Side-chain swaps in a nanobody against 7,8-dihydroneopterin aldolase

The target was 7,8-dihydroneopterin aldolase from Gammaproteobacteria: MDCVFIEGLEVEAIIGVLDWERTVEQRLLVDLDLGWDNRRPATSGALEDALDYAAVAGVARDCLREGRFHLLETAAEELASVLNERFGVTYRRIVLRKPGAVPGTKSVGVTIVRGGEA

The starting nanobody binder, numbered sequentially along its chain, was: QVQLVESGGGLVQPGGSLRLSCAASGFTLRYYDMYWVRQAPGKGPEWLSHMKFFSDKSKYTDSVKGRFTISRDNAKNTLYLQMNSLKPDDTAVYYCVASRGGGTPLDYWGQGTQVTVSS

This is the structural model for those sequences.
């Protein structure tokens, strides 16, 4: 499946349920793999046929920054929904990581996949 | 299909108040930057206020700051504009606008609702 991807997007966001988490921004790392038929813009040469990955990154950053989510699961689900609605992407693989959030780990996080066809 | 429908306009005396509503269908309102825009007869559009998607923060142009309040009810998929201390200069057609942003900037516009402020 053709994809457009974003790797390692850093976002400072309010995330988590603990009292201190509601007032202190934490660094999130975001990876996105978004299904897109890249043959169409390659053939047409039309910018509007391409998935604008700069715009996608901006929307993803703003969603996580403005959403002030309690759970990574909720953040990932809301991000998947807004990407589908605003960009028309069906297949979405989203990885959200909290580097160093649990002692002794490099990171903890969630992976979701939406719109995958059987 | 995407639709924005404004309501709540009408005739009001100077100093009065109105509350405009904008019902959205076919899309999720909080995923878009939402605006109120007005157009008085013979004038260009004036972008009055907006709320950035997901955010509860709002911004206003100087002409309405302190008098108008934009708000959003995500459960009802509806945008509001509370208009207080209305002046004859506020007479215009008021539009609700959803910005799609993100490199394919197609704005969705409502049909507009007339507000007339007159003695």
């Amino acid at each position: 499946m053709d994809c457009v991807f974003i790797e390692g997007l850093e976002v400072e966001a309010i995330i988590g349920v603990l009292d201190w988490e509601r007032t202190v921004e934490q660094r999130l790392l975001v990876d996105l793999d978004l299904g897109w038929d890249n043959r169409r813009p390659a053939t047409s040469g039309a910018l509007e046929d391409a998935l604008d990955y700069a715009a996608v990154a901006g929307v993803a950053r703003d969603c996580l920054r403005e959403g002030r989510f309690h759970l990574l699961e909720t953040a990932a689900e809301e991000l998947a929904s807004v990407l589908n609605e605003r960009f028309g992407v069906t297949y979405r693989r989203i990885v959200l990581r909290k580097p160093g959030a649990v002692p002794g780990t490099k990171s903890v996080g969630v992976t979701i996949v939406r719109g995958g066809e059987a | 299909q995407v639709q924005l429908v404004e309501s709540g306009g009408g005739l009001v005396q100077p100093g009065g108040s109105l509350r405009l509503s904008c019902a959205a269908s076919g899309f999720t309102l909080r995923y878009y930057d939402m605006y109120w825009v007005r157009q008085a007869p013979g004038k260009g559009p004036e972008w009055l206020s907006h709320m950035k998607f997901f955010s509860d923060k709002s911004k206003y142009t100087d002409s309405v700051k302190g008098r108008f309040t934009i708000s959003r009810d995500n459960a009802k998929n509806t945008l509001y504009l509370q208009m207080n201390s209305l002046k004859p200069d506020d007479t215009a057609v008021y539009y609700c606008v959803a910005s799609r942003g993100g490199g394919t900037p197609l704005d969705y516009w409502g049909q507009g609702t007339q507000v007339t402020v007159s003695s």

All structures and effects on binding were predicted by computation, and none was measured.

1. Carrying F54M, the binder was predicted to bind far better than the starting design, which served as the first template. In CDR2, F54 had lain against target C63, E66, E78 and V82, whereas methionine kept only C63. Binder F53 picked up target V82, and binder K52 lost its salt bridge to target D62. These contacts alone did not explain the gain, but a flexible thioether may have fitted more easily than a rigid ring. This variant became the template.

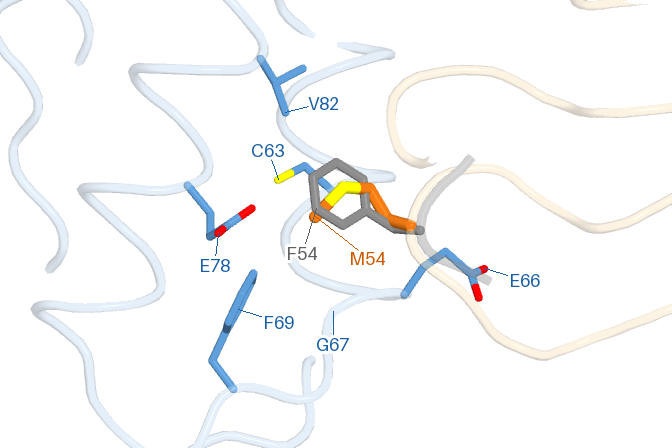
F54M is shown with target C63, E66, E78 and V82, the old side chain in gray, the new in orange and the target residues in blue. Throughout, dashed lines are the polar contacts of just the one model drawn; a bond that most other predictions lack is treated as absent in the text.

2. The variant with S58T, G101T and G103Y was predicted to bind less strongly than the template. None of the original residues had held a lasting contact, and of the new ones only T101, in CDR3, grazed target V59 and R86. Binder K52 regained its salt bridge to target D62, so the contacts gave no clear reason for the decline. Replacing both glycines may have restricted the loop. The swaps were dropped.

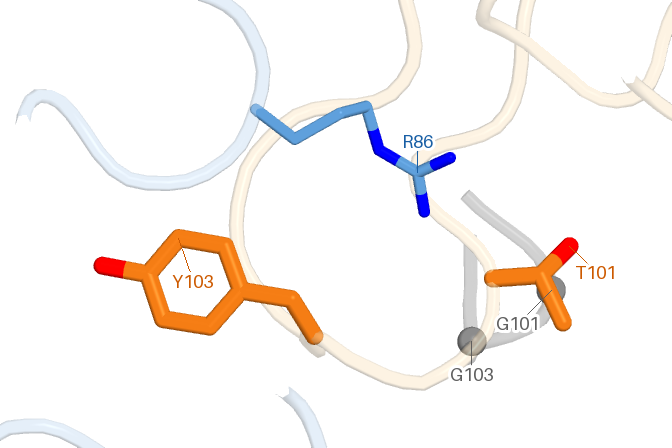
G101T and G103Y are shown with target R86.

3. With Y32W and S55D, predicted engagement with the target faded sharply. In CDR1, Y32 had rested on target R86, and tryptophan instead hydrogen-bonded to target E85. In CDR2, S55 had hydrogen-bonded to target E66, and aspartate put a negative charge beside that carboxylate. Trading a hydrogen bond for repulsion was a plausible cause, although the tryptophan may have contributed. The template was kept.

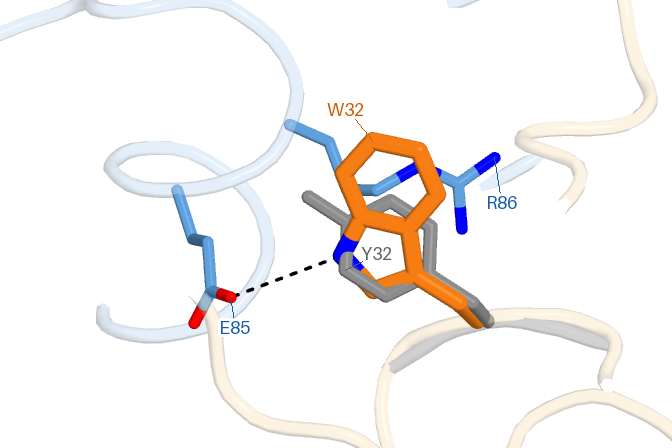
Y32W is shown with target E85 and R86.

4. Modelling Y32H suggested essentially unchanged binding. Histidine lay against target R86 as tyrosine had, so a smaller ring seemed adequate. Elsewhere, binder K52 formed a salt bridge with target D62 and binder M54 reached target E66 and F69, while binder F53 left target V82 and binder R100 lost its hydrogen bonding to target R86. These shifts may have cancelled out, and the swap was not adopted.

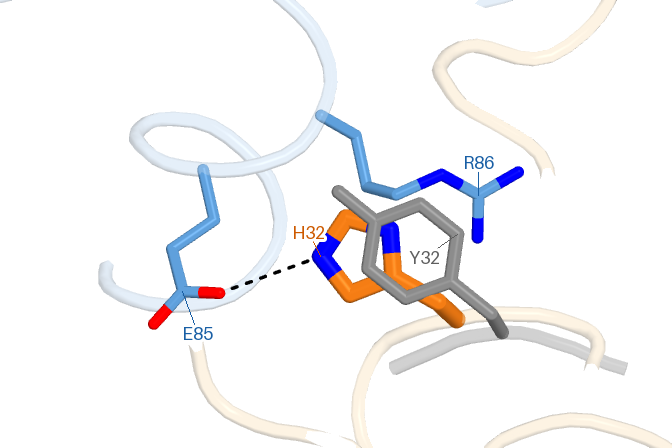
Y32H is shown with target E85 and R86.

5. Once G101T and G103Y were introduced without S58T, the predicted interaction weakened. Where the glycines had made no stable contact, Y103 now met target L47 and D52, and T101 brushed target R86. Binder R100, however, lost its backbone hydrogen bond to R86. The pair was thus unfavorable by itself, perhaps because the loop had to rearrange to hold both side chains. The template stayed as it was.

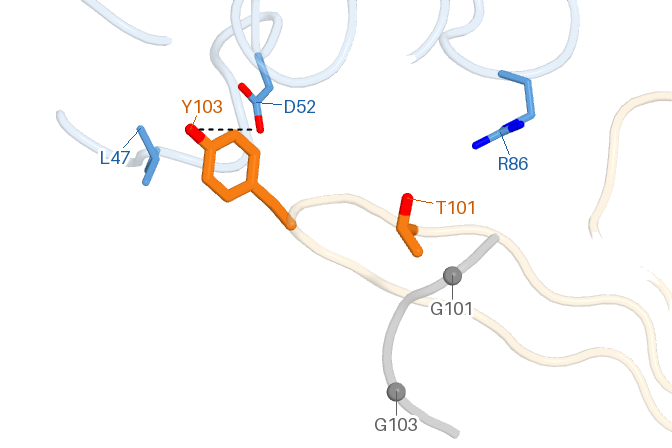
G103Y and G101T are shown with target L47, D52 and R86, the old binder overlaid on the new pose.

6. Carrying M54L, the binder was impaired in predicted binding relative to the template. Leucine touched target C63 just as methionine had, and binder K52 gained the salt bridge to target D62, so the contacts did not account for the loss. Since phenylalanine had also done worse than methionine, the site probably suited a slender, unbranched chain, and hydrophobicity alone was not enough. M54 was retained.

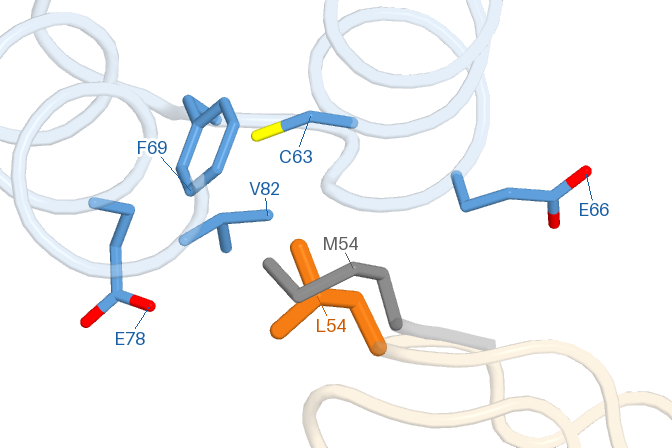
M54L is shown with target C63, E66, F69, E78 and V82.

7. The variant with Y32F and P105A was expected to bind more strongly. Y32 had leaned on target R86, and phenylalanine, lacking the hydroxyl, covered both E85 and R86. Position 105 in CDR3 made no lasting contact before or after. Binder K52 gained its salt bridge to target D62 and binder M54 added target E66 and F69, while binder F53 left target V82. Better ring packing or a loop freed from proline could have been responsible, and both swaps entered the template.

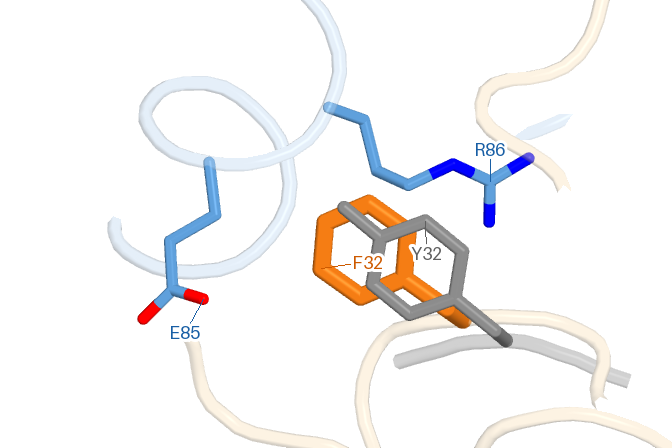
Y32F is shown with target E85 and R86.

8. With F32Y and R100A, modelled engagement with the target faded. The restored tyrosine kept the ring's contacts with target E85 and R86 and added a hydrogen bond to E85. Alanine only skimmed target R86, where R100 had made a backbone hydrogen bond, and binder K57 lost a salt bridge to target E66. The added bond apparently did not offset the losses, though neither swap could be blamed alone. Both were discarded.

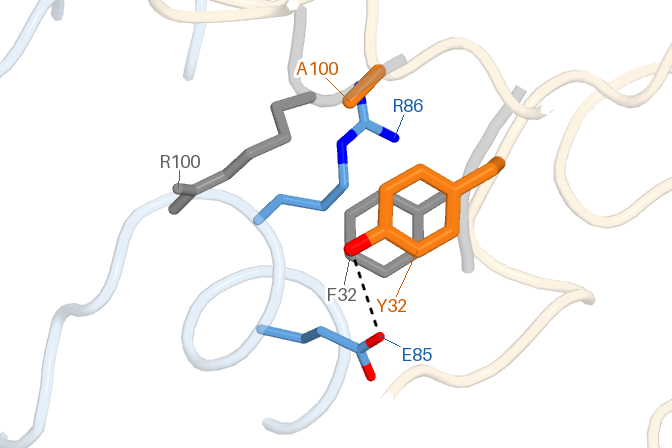
F32Y and R100A are shown with target E85 and R86.

9. Modelling T28L, Y31W and K52H suggested poorer binding. Leucine still touched target E85 but lost the hydrogen bonds that T28 had made to it. Tryptophan kept the packing of Y31 against target E78, S81, V82 and E85, but not its hydrogen bond to E78. Histidine replaced the K52 salt bridge to target D62 with a hydrogen bond, and binder F53 shifted from target V59 and D62 to V82 and R86. Each swap gave up a polar interaction with a carboxylate, which may together have explained the result. None was kept.

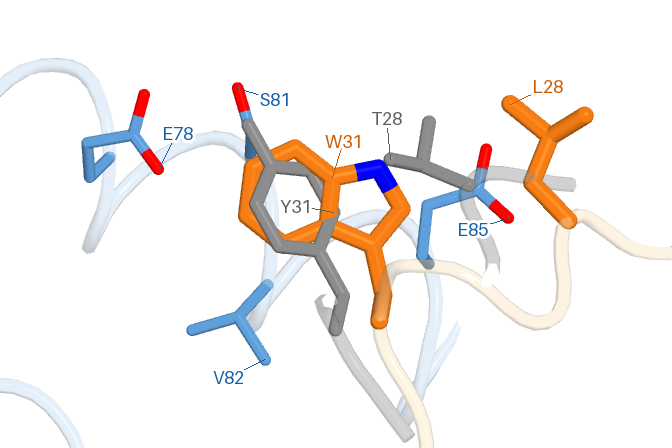
Y31W and T28L are shown with target E78, S81, V82 and E85.

10. Once F27W, D33Y and S55Y were introduced, the predicted interaction weakened greatly. In the template, F27 and D33 had only grazed target E85 and R86, respectively, while S55 had hydrogen-bonded to target E66. The variant could not be placed reliably on the target, so its contacts were unknown. Crowding by the larger aromatic side chains was no more than a guess, and the template was unchanged.

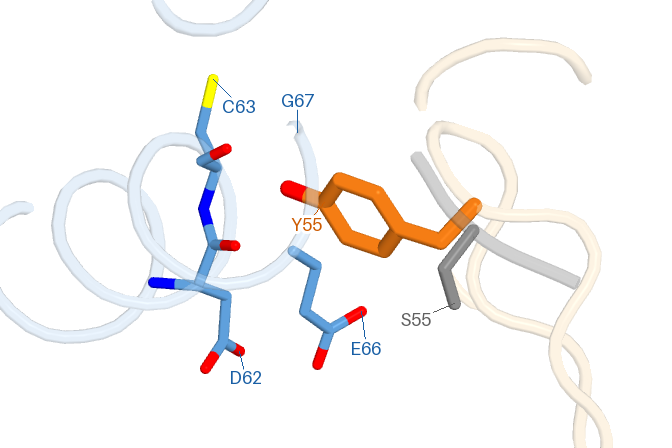
S55Y is shown with target D62, C63, E66 and G67.

11. Carrying S99G, the binder was about level with the template in predicted binding. Serine and glycine alike made only glancing contact with target R86, and nothing else at the interface changed. The hydroxyl at this CDR3 position therefore seemed to contribute little. The template kept S99.

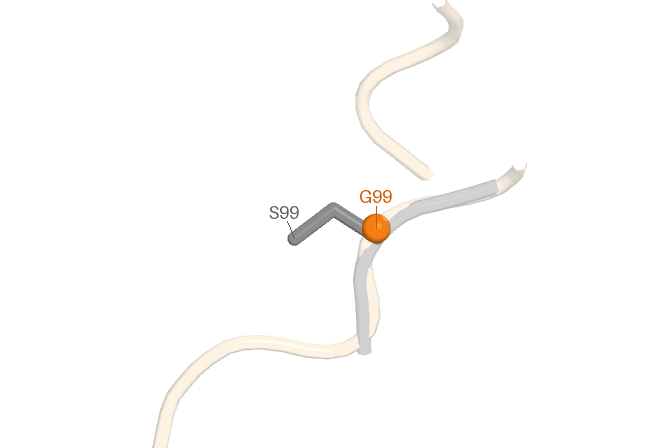
S99G is shown, with no target residue near enough to be drawn.

12. The variant with D33E, G103Y and T104G was predicted to bind more strongly. G103 had made no stable contact, but tyrosine spread across target L47, E48, A50, L51 and D52. G104 brushed target E48, which threonine had not engaged. E33 sat near the like charge of target D62, whereas D33 had grazed target R86. The broad tyrosine contact was a plausible source of the gain, and since Y103 had earlier fared poorly alongside G101T, neighboring glycines may have helped the ring settle. The swaps were not separated here, and all three entered the template.

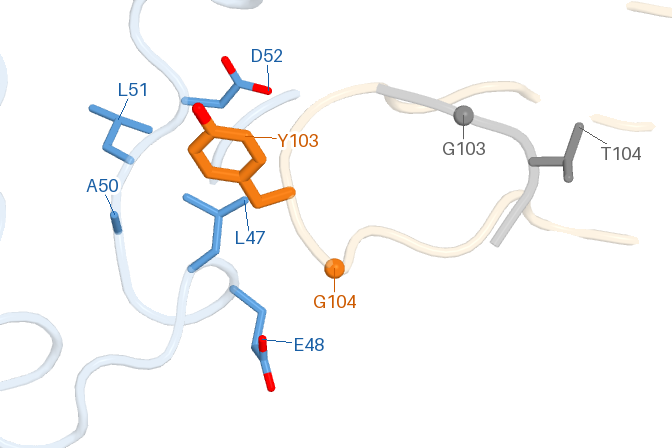
G103Y and T104G are shown with target L47, E48, A50, L51 and D52, the old binder overlaid on the new pose.

13. With E33D and S58T, computed engagement with the target remained about steady. Shortening the acid at position 33 removed its close approach to target D62 and gave a salt bridge to target R86. Position 58 stayed out of lasting contact as either serine or threonine. The charge pairing looked more favorable yet brought no clear benefit, which the contacts did not explain. Neither swap was adopted.

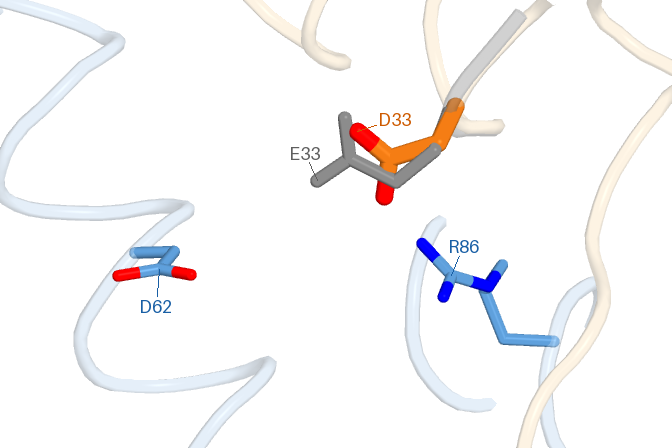
E33D is shown with target D62 and R86.

14. Modelling G101T suggested about the same binding as the template. Glycine had been only lightly in touch with target R86, and threonine hydrogen-bonded to it, but binder R100 lost its backbone hydrogen bond to the same residue. One bond seemed simply to have replaced another. Threonine was thus tolerated in this version of the loop, but G101 stayed.

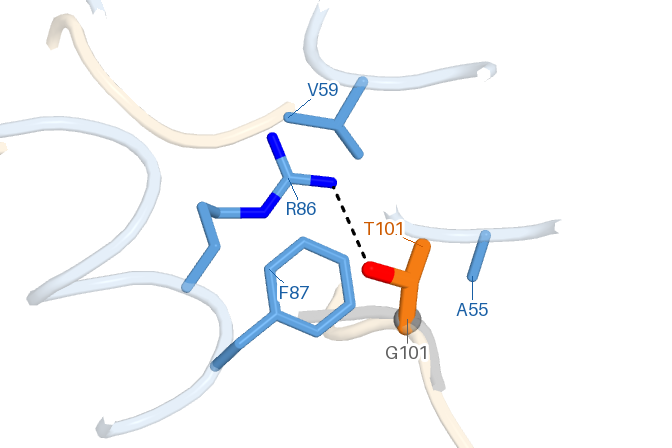
G101T is shown with target A55, V59, R86 and F87.

15. Once S55W was introduced, the predicted interaction weakened severely. Tryptophan still lay against target E66 but lacked the serine's hydrogen bond, and binder K57 lost both its packing and its salt bridge with E66. The bulky indole probably disrupted the polar contacts around this glutamate. As a lone swap, it showed that position 55 was sensitive in its own right. S55 was retained.

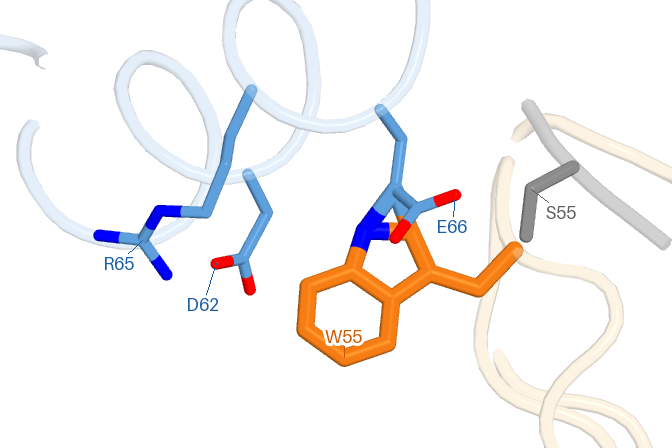
S55W is shown with target D62, R65 and E66.

16. Carrying E33D, M54F and R100G, the binder was greatly impaired in predicted binding. D33 formed a salt bridge with target R86, and G100 preserved the backbone hydrogen bond to it. Phenylalanine added target G67 and V82 to the methionine's contacts with C63, E66 and F69, but binder K57 lost its hold on target E66 and binder Y103 left target L51. Given the first variant, the rigid ring was the leading suspect despite its wider contact, although losing the arginine may also have mattered. The template stood.

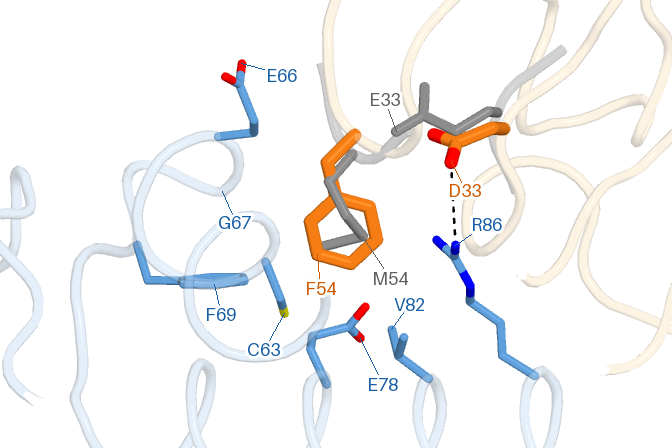
M54F and E33D are shown with target C63, E66, G67, F69, V82 and R86.

17. The variant with E33D alone was expected to bind about as strongly as the template. Aspartate avoided the like charge of target D62 and this time only grazed target R86. Either acid seemed acceptable, which suggested that the predicted gain in variant 12 had come from its CDR3 swaps. The template kept E33.

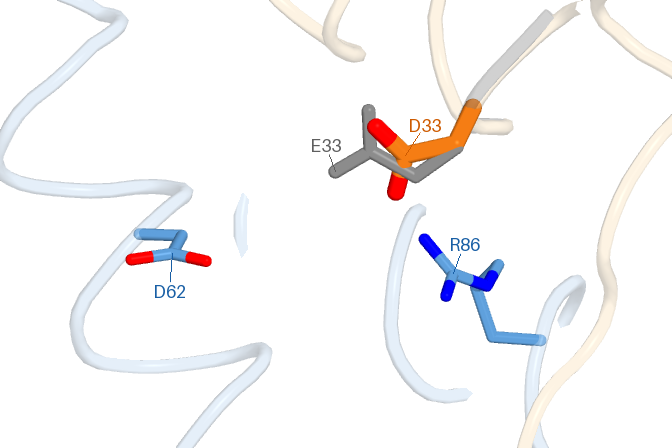
E33D is shown beside target D62 and R86.

The best design was variant 12, which carried Y32F, D33E, F54M, G103Y, T104G and P105A. It was predicted to bind far better than the start, and its interface was modelled with confidence.

Its sequence was: QVQLVESGGGLVQPGGSLRLSCAASGFTLRYFEMYWVRQAPGKGPEWLSHMKFMSDKSKYTDSVKGRFTISRDNAKNTLYLQMNSLKPDDTAVYYCVASRGGYGALDYWGQGTQVTVSS

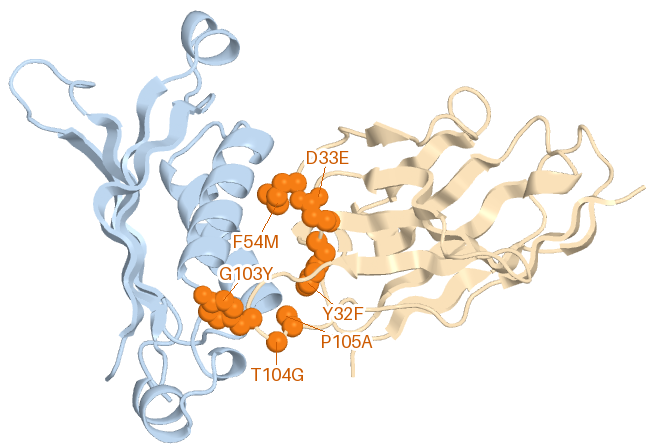
The whole final complex is shown with the target in pale blue, the binder in pale orange and the side chains that differ from the start as orange spheres.

Overall, the predictions favored a binder that met this largely acidic surface with hydrogen-bond donors and lysines, backed by well-fitted nonpolar side chains. In CDR1, T28 hydrogen-bonded to target E85, R30 paired with target E78, and Y31 bonded to E78 while lying across target S81, V82 and E85. Position 32 suited a modest ring against target R86, with phenylalanine favored in combination with P105A.

In CDR2, K52 and K57 formed salt bridges with target D62 and E66, respectively, and F53 covered target V59, D62 and C63. The clearest preferences, each supported by single swaps, were for flexible methionine at 54 and small, hydrogen-bonding serine at 55. In CDR3, the predictions favored tyrosine at 103 together with glycine at 104, which placed the ring on the target stretch from L47 to D52. Binder R100 made a backbone hydrogen bond to target R86, and both variants that replaced it did worse, although each carried other swaps.

The predictions argued against leucine or phenylalanine at 54 and tryptophan at 55. Less directly, they disfavored aspartate or tyrosine at 55 and the joint loss of the polar contacts at 28, 31 and 52. The small changes tried at binder positions 33 and 99, and at 101 in the final loop, made little predicted difference.